# A minibinder interface with an alphaproteobacterial protein adenylyltransferase

The starting design is a 92-residue minibinder that lays its second helix against a largely helical surface of its target, a protein adenylyltransferase from Alphaproteobacteria. All structures and binding outcomes described here are computed, and none is measured experimentally.

Target sequence: MYEAFKDPYCYPGTDVLRNRLNLTDPADLEAFETEITTARATEPLPNGRFGIAHYRAIHRHLFQDVYVWAGNFRTVRIAKGGNAFCYPEYIEPEMVKLFAQLSAGDGLRQRNREGFVDGATTFLADLNQIHPFREGNGRTQLAFMTLLADRAGHPLTLELLNPEAMLQAMIASFHGQTALLRALLHDLTAA

Starting design: MSEEDLEEIRELVKEAAKVAKELYGVLGGEFASEVERELRMKEVLRAYYKLVVAYYYFKFKAKMQPSEEAERLLEQLKKIIEEIEEELRRAQ

The predicted pose of the binder on its target:
């Protein structure tokens, strides 16, 4: 049972993640992580086949300068806001299942806007319940969805993204209420 | 800040100057084809992105381990990066 008390990803006695610069002040790490991942996000994202390896490559690309474990699935159970995510030993099989479903649906291609939004909502909600990384899940989700939406012909207008609305939609989706997430994705594809 | 770190920042300054020179060459040069020009520009952009990441990495490292030499080198690197950014904006 990993969620409660000691996290080997963190410096002892703190909630600060171990990082390549050995920053131990939470504000310093937040600033470093934000600056570096923003810089990495301006680069072309890794090419790939929209499978697990591609998803891992995106996380590695964004976080490789911050965390030594970038691109690797977590080995501890995590929770956020009282929501416990997938047990670590089930991450791999659940990710395999999820991405097999995506592949079987042709990466959500050849769908009208409504069909794409429906599929994207389900995929993103399931992906969020797994939460395969120790940190950086949200940014990796958004980066992957951007690529997926572009290839499907329904590009996301990220300038319209309200971070608070996204947070609330993801929280609701974790509890089985996907209407907010669907509405958000619908609005982002309005072009 | 270690001497190895300082040497790496010195190499970044040299690389930044080289990238800036290459950018001017692409913008002002003649090429056998548009494909060749586009390939050269893609290589310049890739090098530019790597410089920006390296700049922020060492900027934060210098915050932990202050060094007058590192500050001077990083300011030099920052100025070259800004020149590259300005030329990229003007070339749009």
């Amino acid at each position: 049972m990993y969620e409660a008390f000691k996290d080997p990803y963190c410096y002892p006695g703190t909630d600060v993640l171990r990082n390549r610069l050995n920053l131990t002040d939470p504000a310093d790490l937040e600033a470093f992580e934000t600056e570096i991942t923003t810089a990495r996000a301006t680069e072309p994202l890794p090419n790939g086949r929209f499978g697990i390896a591609h998803y891992r490559a995106i996380h590695r690309h964004l976080f490789q300068d911050v965390y030594v474990w970038a691109g690797n699935f977590r080995t501890v159970r995590i929770a956020k806001g009282g929501n416990a995510f997938c047990y670590p030993e089930y991450i791999e099989p659940e990710m395999v299942k999820l991405f097999a479903q995506l592949s079987a649906g042709d990466g959500l291609r050849q769908r009208n806007r409504e069909g794409f939004v429906d599929g994207a909502t389900t995929f993103l909600a399931d992906l969020n319940q797994i939460h395969p990384f120790r940190e950086g899940n949200g940014r990796t989700q958004l980066a992957f969805m951007t690529l997926l939406a572009d290839r499907a012909g329904h590009p996301l207008t990220l300038e319209l993204l309200n971070p608070e609305a996204m947070l609330q939609a993801m929280i609701a989706s974790f509890h089985g209420q996907t209407a907010l997430l669907r509405a958000l994705l619908h609005d982002l594809t309005a072009a | 800040m270690s001497e190895e770190d300082l040497e790496e920042i010195r190499e970044l300054v040299k690389e930044a100057a080289k990238v800036a020179k290459e950018l001017y060459g692409v913008l002002g040069g003649e090429f056998a084809s548009e494909v060749e020009r586009e390939l050269r520009m893609k290589e310049v952009l890739r090098a530019y992105y790597k410089l920006v990441v390296a700049y922020y990495y060492f900027k934060f490292k210098a915050k932990m381990q202050p060094s007058e030499e590192a500050e001077r080198l990083l300011e030099q690197l920052k100025k070259i990066i800004e020149e590259i950014e300005e030329e990229l904006r003007r070339a749009q």

Along helix 2, binder Y49 rests on target T42, E43 and P44, and binder V53 on target A39 and R40. Binder Y56, Y57 and F60 gather around target A31, F32 and E35, while binder Y57 and K61 meet the target loop residue L21. Farther along, binder K63 forms a salt bridge with target D28, and binder M64 lies against target L23. Each mutant is made from, and compared with, the best design so far, called the baseline.

## The aromatic face and the periphery

In terms of predicted binding, F60M is a large step backward from the baseline. The phenylalanine ring covers target A31, F32 and E35, whereas the mutant cannot be placed reliably on the target. A flexible methionine is probably a poor substitute for that broad, rigid surface.

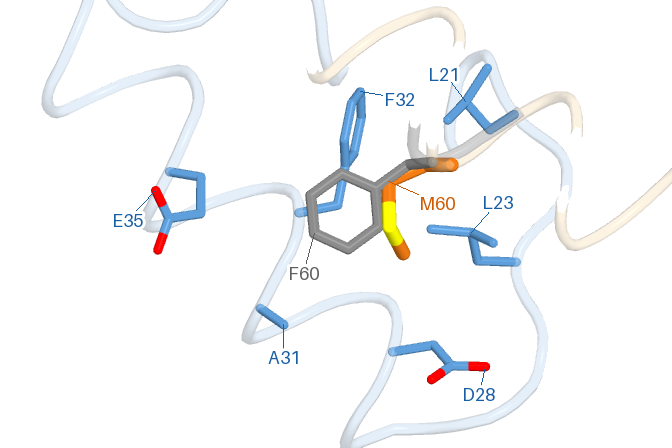
F60M, with the old side chain in gray, the new one in orange, and target L21, L23, D28, A31, F32 and E35 in blue. Throughout, dashed lines are the polar contacts of just the one model drawn; the text follows the consensus of the predictions, so the two can differ.

Modelling places Y56M about level with the baseline, which stays unchanged. Tyrosine lies against target E35, while methionine only grazes E35 and I36. The ring therefore seems to contribute little beside this acidic residue.

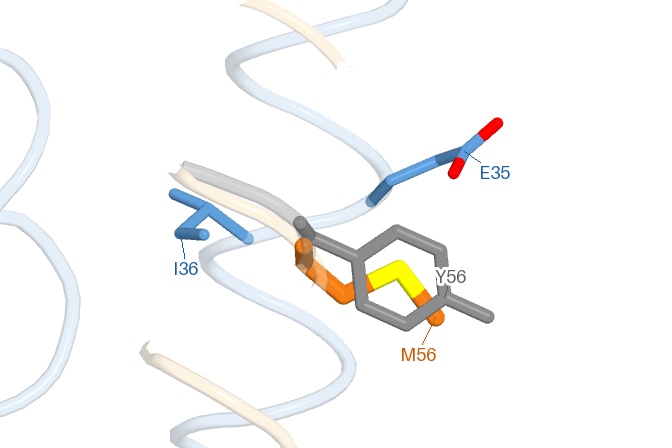
Y56M beside target E35 and I36.

Q92R is expected to leave the binder about as able to bind as before. This last residue of the chain sits in a loop and makes no lasting target contact as either glutamine or arginine.

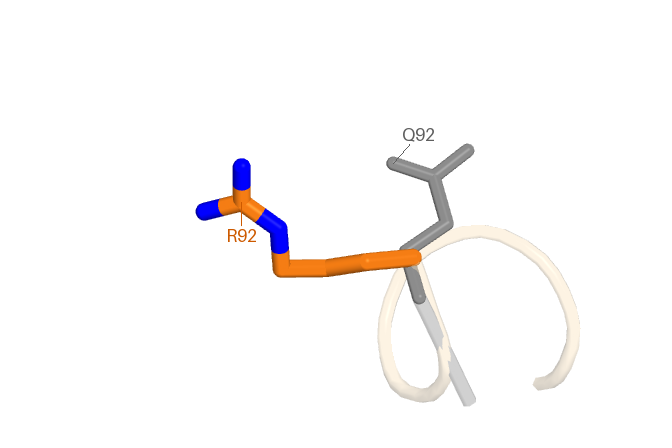
Q92R, with no target residue near enough to be drawn.

The K50N mutant is much the same as the baseline in predicted binding. The lysine, on helix 2, brushes target E43, and asparagine keeps no steady contact. The binder takes a different pose, but without advantage, and the mutation is not kept.

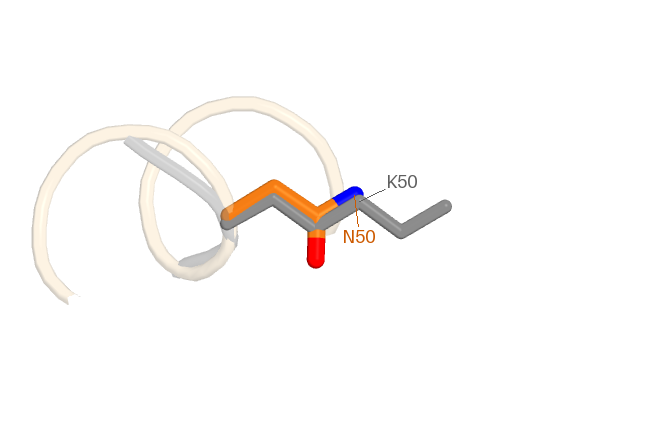
K50N, with the old binder laid onto the new pose and no target residue in range.

## Helix 2 between target L21 and E43

For computed binding, K61M is a step backward. Lysine leans on target L21, and the mutant has no dependable pose. Methionine retains a long nonpolar chain, so the charged tip may matter, although the contacts reveal no partner for it.

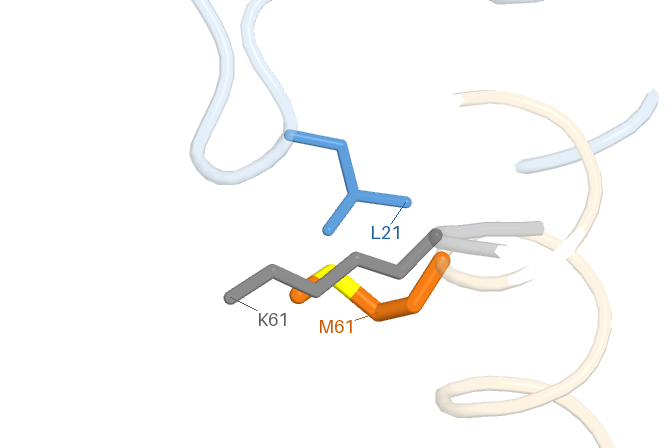
K61M next to target L21.

The prediction puts Y57D below the baseline. Tyrosine contacts target L21 and F32, and with aspartate the binder's placement becomes uncertain. A short, charged side chain presumably suits these two hydrophobic neighbours poorly.

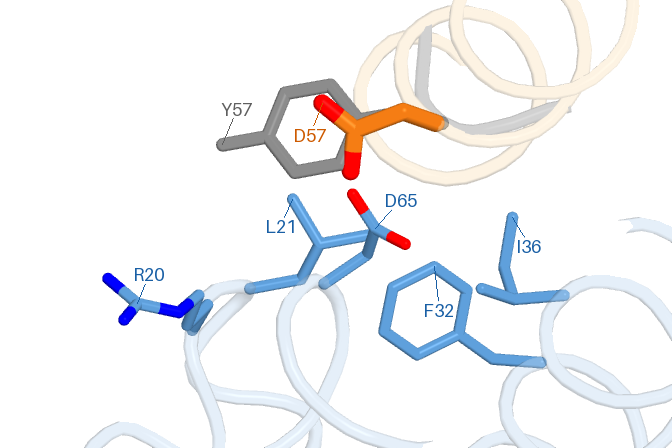
Y57D laid onto the earlier design's pose, with target R20, L21, F32, I36 and D65.

V53Y is predicted to leave the binder far less able to bind. Valine fits against target A39 and R40, whereas no reliable pose emerges with tyrosine. The ring is plausibly too bulky for the space between the two helices.

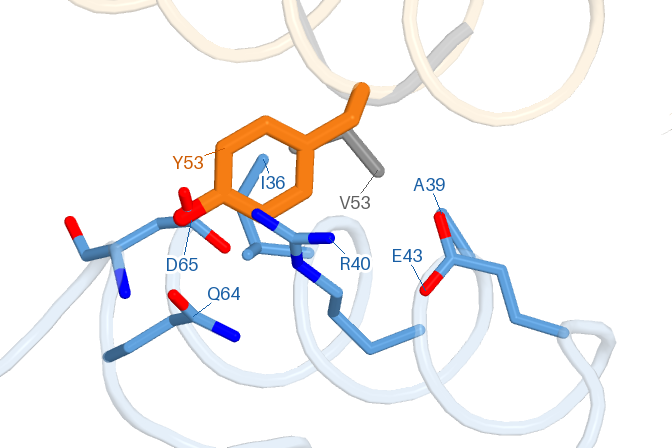
V53Y laid onto the earlier design's pose, with target I36, A39, R40, E43, Q64 and D65.

The Y56K mutant is a stronger predicted binder and becomes the baseline. Lysine keeps the tyrosine's contact with target E35, adds a salt bridge to it and reaches target A39, which binder V53 gives up. Since methionine brings no gain here, the complementary charge is the likely benefit.

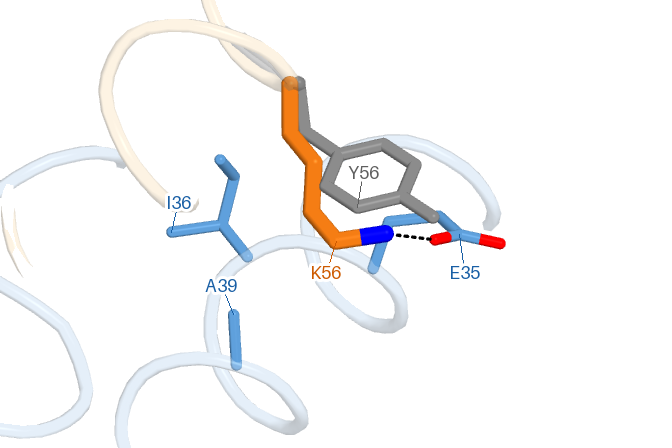
Y56K with target E35, I36 and A39.

In modelled binding, V53L is a major setback from this new baseline. Leucine retains the valine's contact with target R40 and adds I36, but binder Y49 loses target E43 and P44, and binder K56 loses target A39. One extra carbon appears enough to unseat the neighbouring residues.

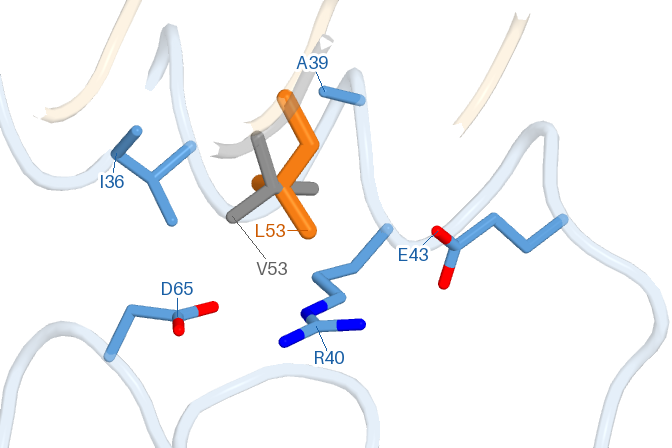
V53L among target I36, A39, R40, E43 and D65.

Computation ranks K50V below the baseline. Both lysine and valine merely skim target E43, so the contacts do not explain the loss. Valine's low preference for helices is one possible cause.

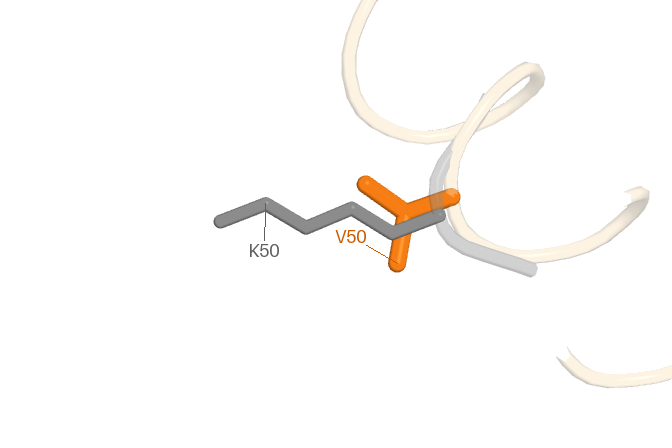
K50V, with no target residue close enough to appear.

Y57I is expected to make the binder far better able to bind, and it joins Y56K in the baseline. Tyrosine touches target L21 and F32, but isoleucine keeps only F32, so added contact does not account for the gain. Taken with the aspartate result, this suggests a site suited to a compact, nonpolar side chain.

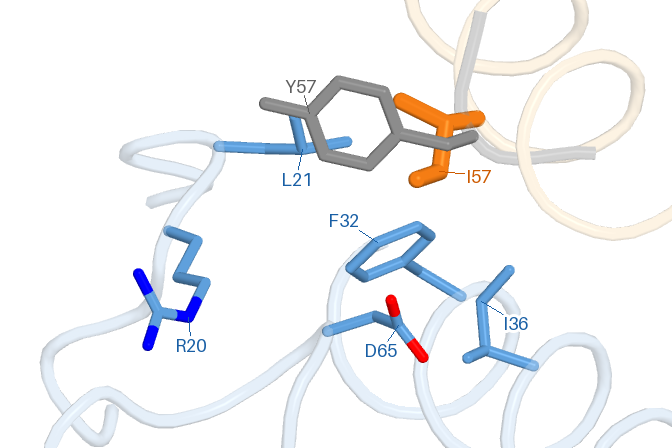
Y57I with target R20, L21, F32, I36 and D65.

## The edge at target D28 and a binder loop

In terms of predicted binding, M64Q is neither a gain nor a loss. In the current baseline, methionine lies against target L23 and D28. Glutamine preserves the L23 contact and forms a hydrogen bond to D28, apparently an even exchange, and methionine stays.

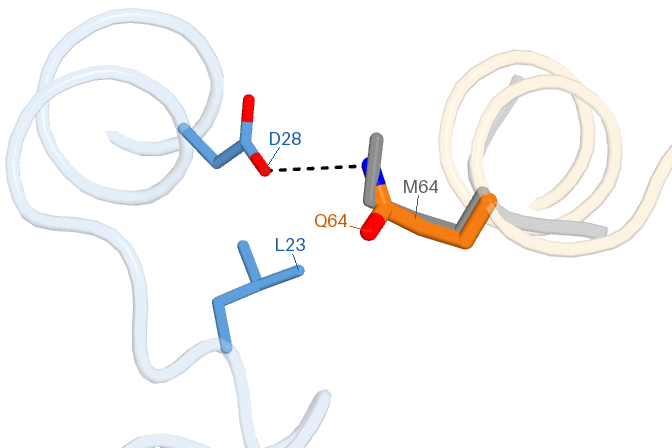
M64Q beside target L23 and D28.

The calculation places the binder mutation A32G roughly level with the baseline. Neither alanine nor glycine at this loop position steadily touches the target. Elsewhere, binder V53 loses a contact that it makes with target D65 in the baseline, at no evident cost.

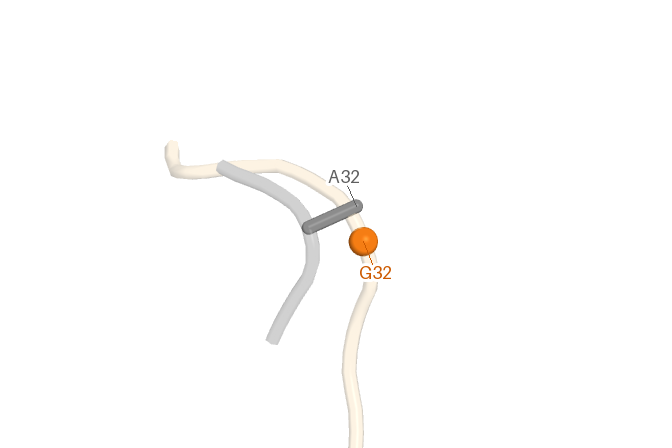
Binder A32G, with no target residue near enough to show.

M64K is predicted to leave binding about where it was and is not carried forward. Lysine trades the methionine's packing against target L23 and D28 for a salt bridge with D28. The ion pair may only make up for the packing it replaces.

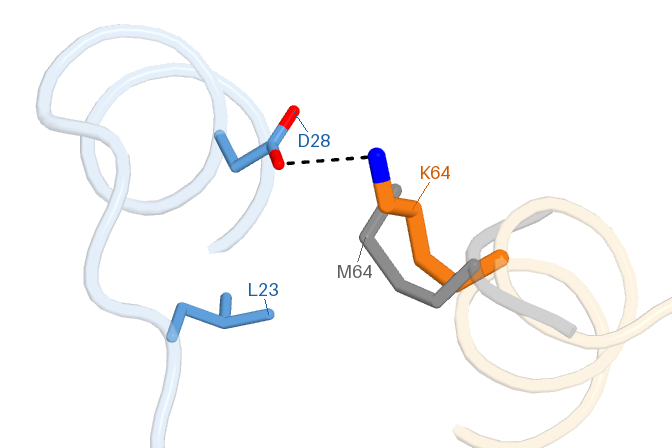
M64K with target L23 and D28.

## The main helical face and the target loop at E43

The Y49R mutant is a much weaker predicted binder than the baseline. Tyrosine covers target E43 and P44, while arginine holds only E43, and binder V53 loses target D65. Aromatic rings stack well on proline, which may be worth more here than a positive charge near glutamate.

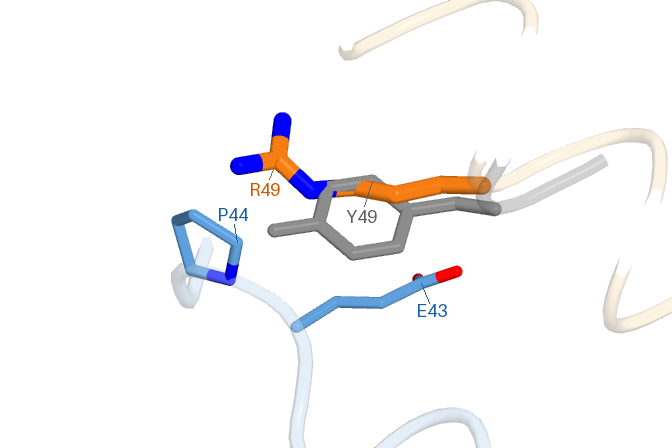
Y49R against target E43 and P44.

For modelled binding, V53A is a large step backward. Valine sits against target R40 and D65, but alanine scarcely reaches I36 and R40, and binder M64 loses target L23. With both larger replacements also faring poorly, the position seems to demand a close match in size.

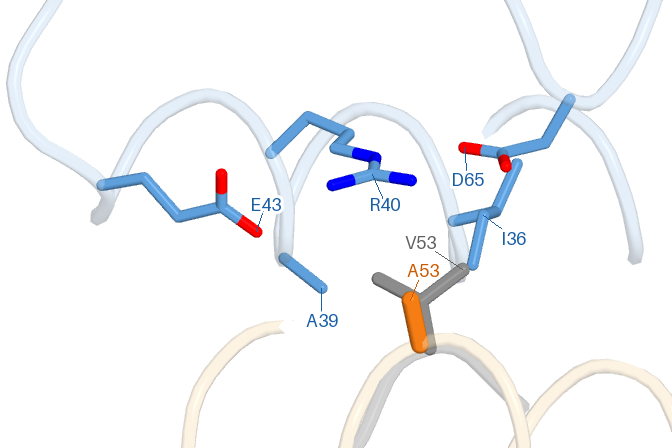
V53A among target I36, A39, R40, E43 and D65.

The prediction sets F60A far below the baseline. The ring's packing against target A31 and F32 gives way to glancing contact with F32 and I36, and the pose changes. Together with F60M, this implies that the ring helps anchor the helix.

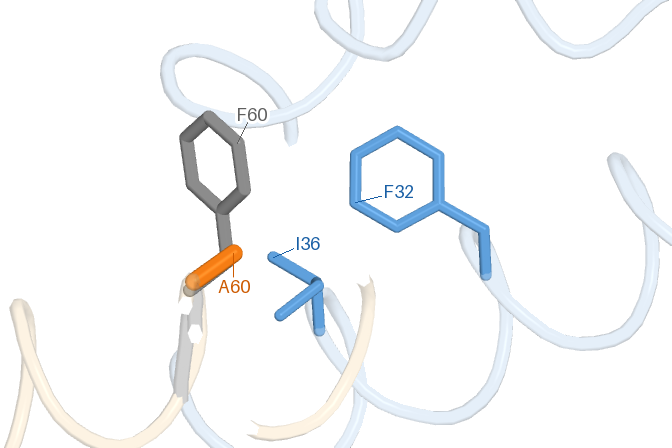
F60A, with the old binder laid onto the new pose, near target F32 and I36.

K50E is expected to leave the binder better able to bind, and it is kept. Lysine has no steady target contact in this baseline, whereas glutamate forms a salt bridge with target R40. That pairing, unavailable to asparagine or valine, seems to outweigh the nearby like charge of target E43.

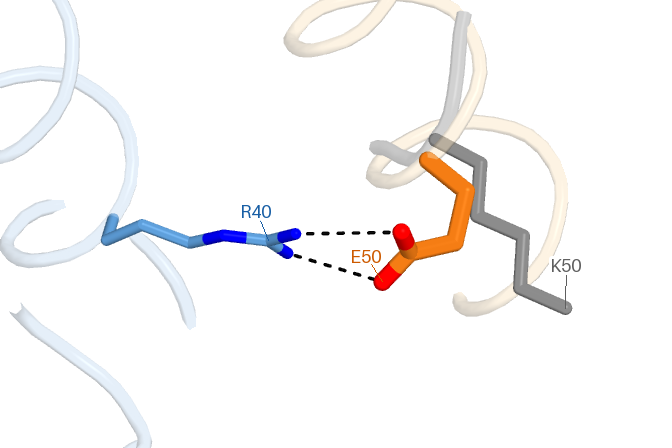
K50E beside target R40.

## The interface as a whole

The best design overall carries K50E, Y56K and Y57I. Its predicted binding is far better than that of the starting design, and its interface is modelled with confidence.

Final design: MSEEDLEEIRELVKEAAKVAKELYGVLGGEFASEVERELRMKEVLRAYYELVVAYKIFKFKAKMQPSEEAERLLEQLKKIIEEIEEELRRAQ

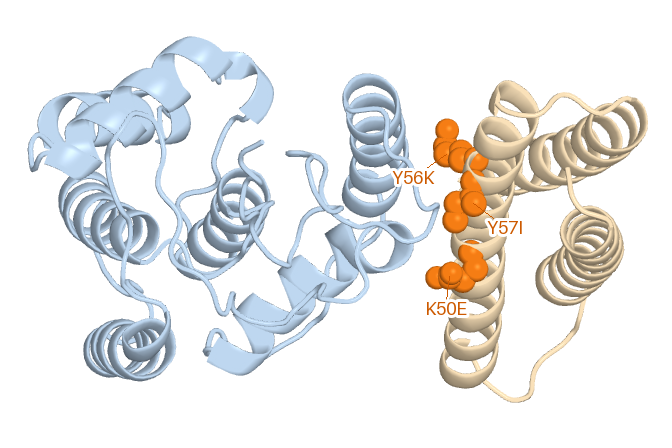
The whole final complex, with the target in pale blue, the binder in pale orange and the side chains that differ from the start as orange spheres.

Against this target, the predictions favor a helix with a closely fitted nonpolar face. On the binder, that means tyrosine at 49 over target E43 and P44, valine at 53 among target I36, R40 and D65, a compact hydrophobe such as isoleucine at 57 against target F32, and phenylalanine at 60 across target L23, D28, A31 and F32. They also favor complementary charges along the flanks, with glutamate at 50 for target R40 and lysine at 56 for target E35, and they prefer lysine to methionine at 61 beside target L21.

Binder positions 32, 64 and 92 tolerate the replacements tried. The changes to avoid, according to the predictions, are removing the rings at 49 or 60, enlarging or shrinking the side chain at 53, and placing aspartate at 57 or valine at 50.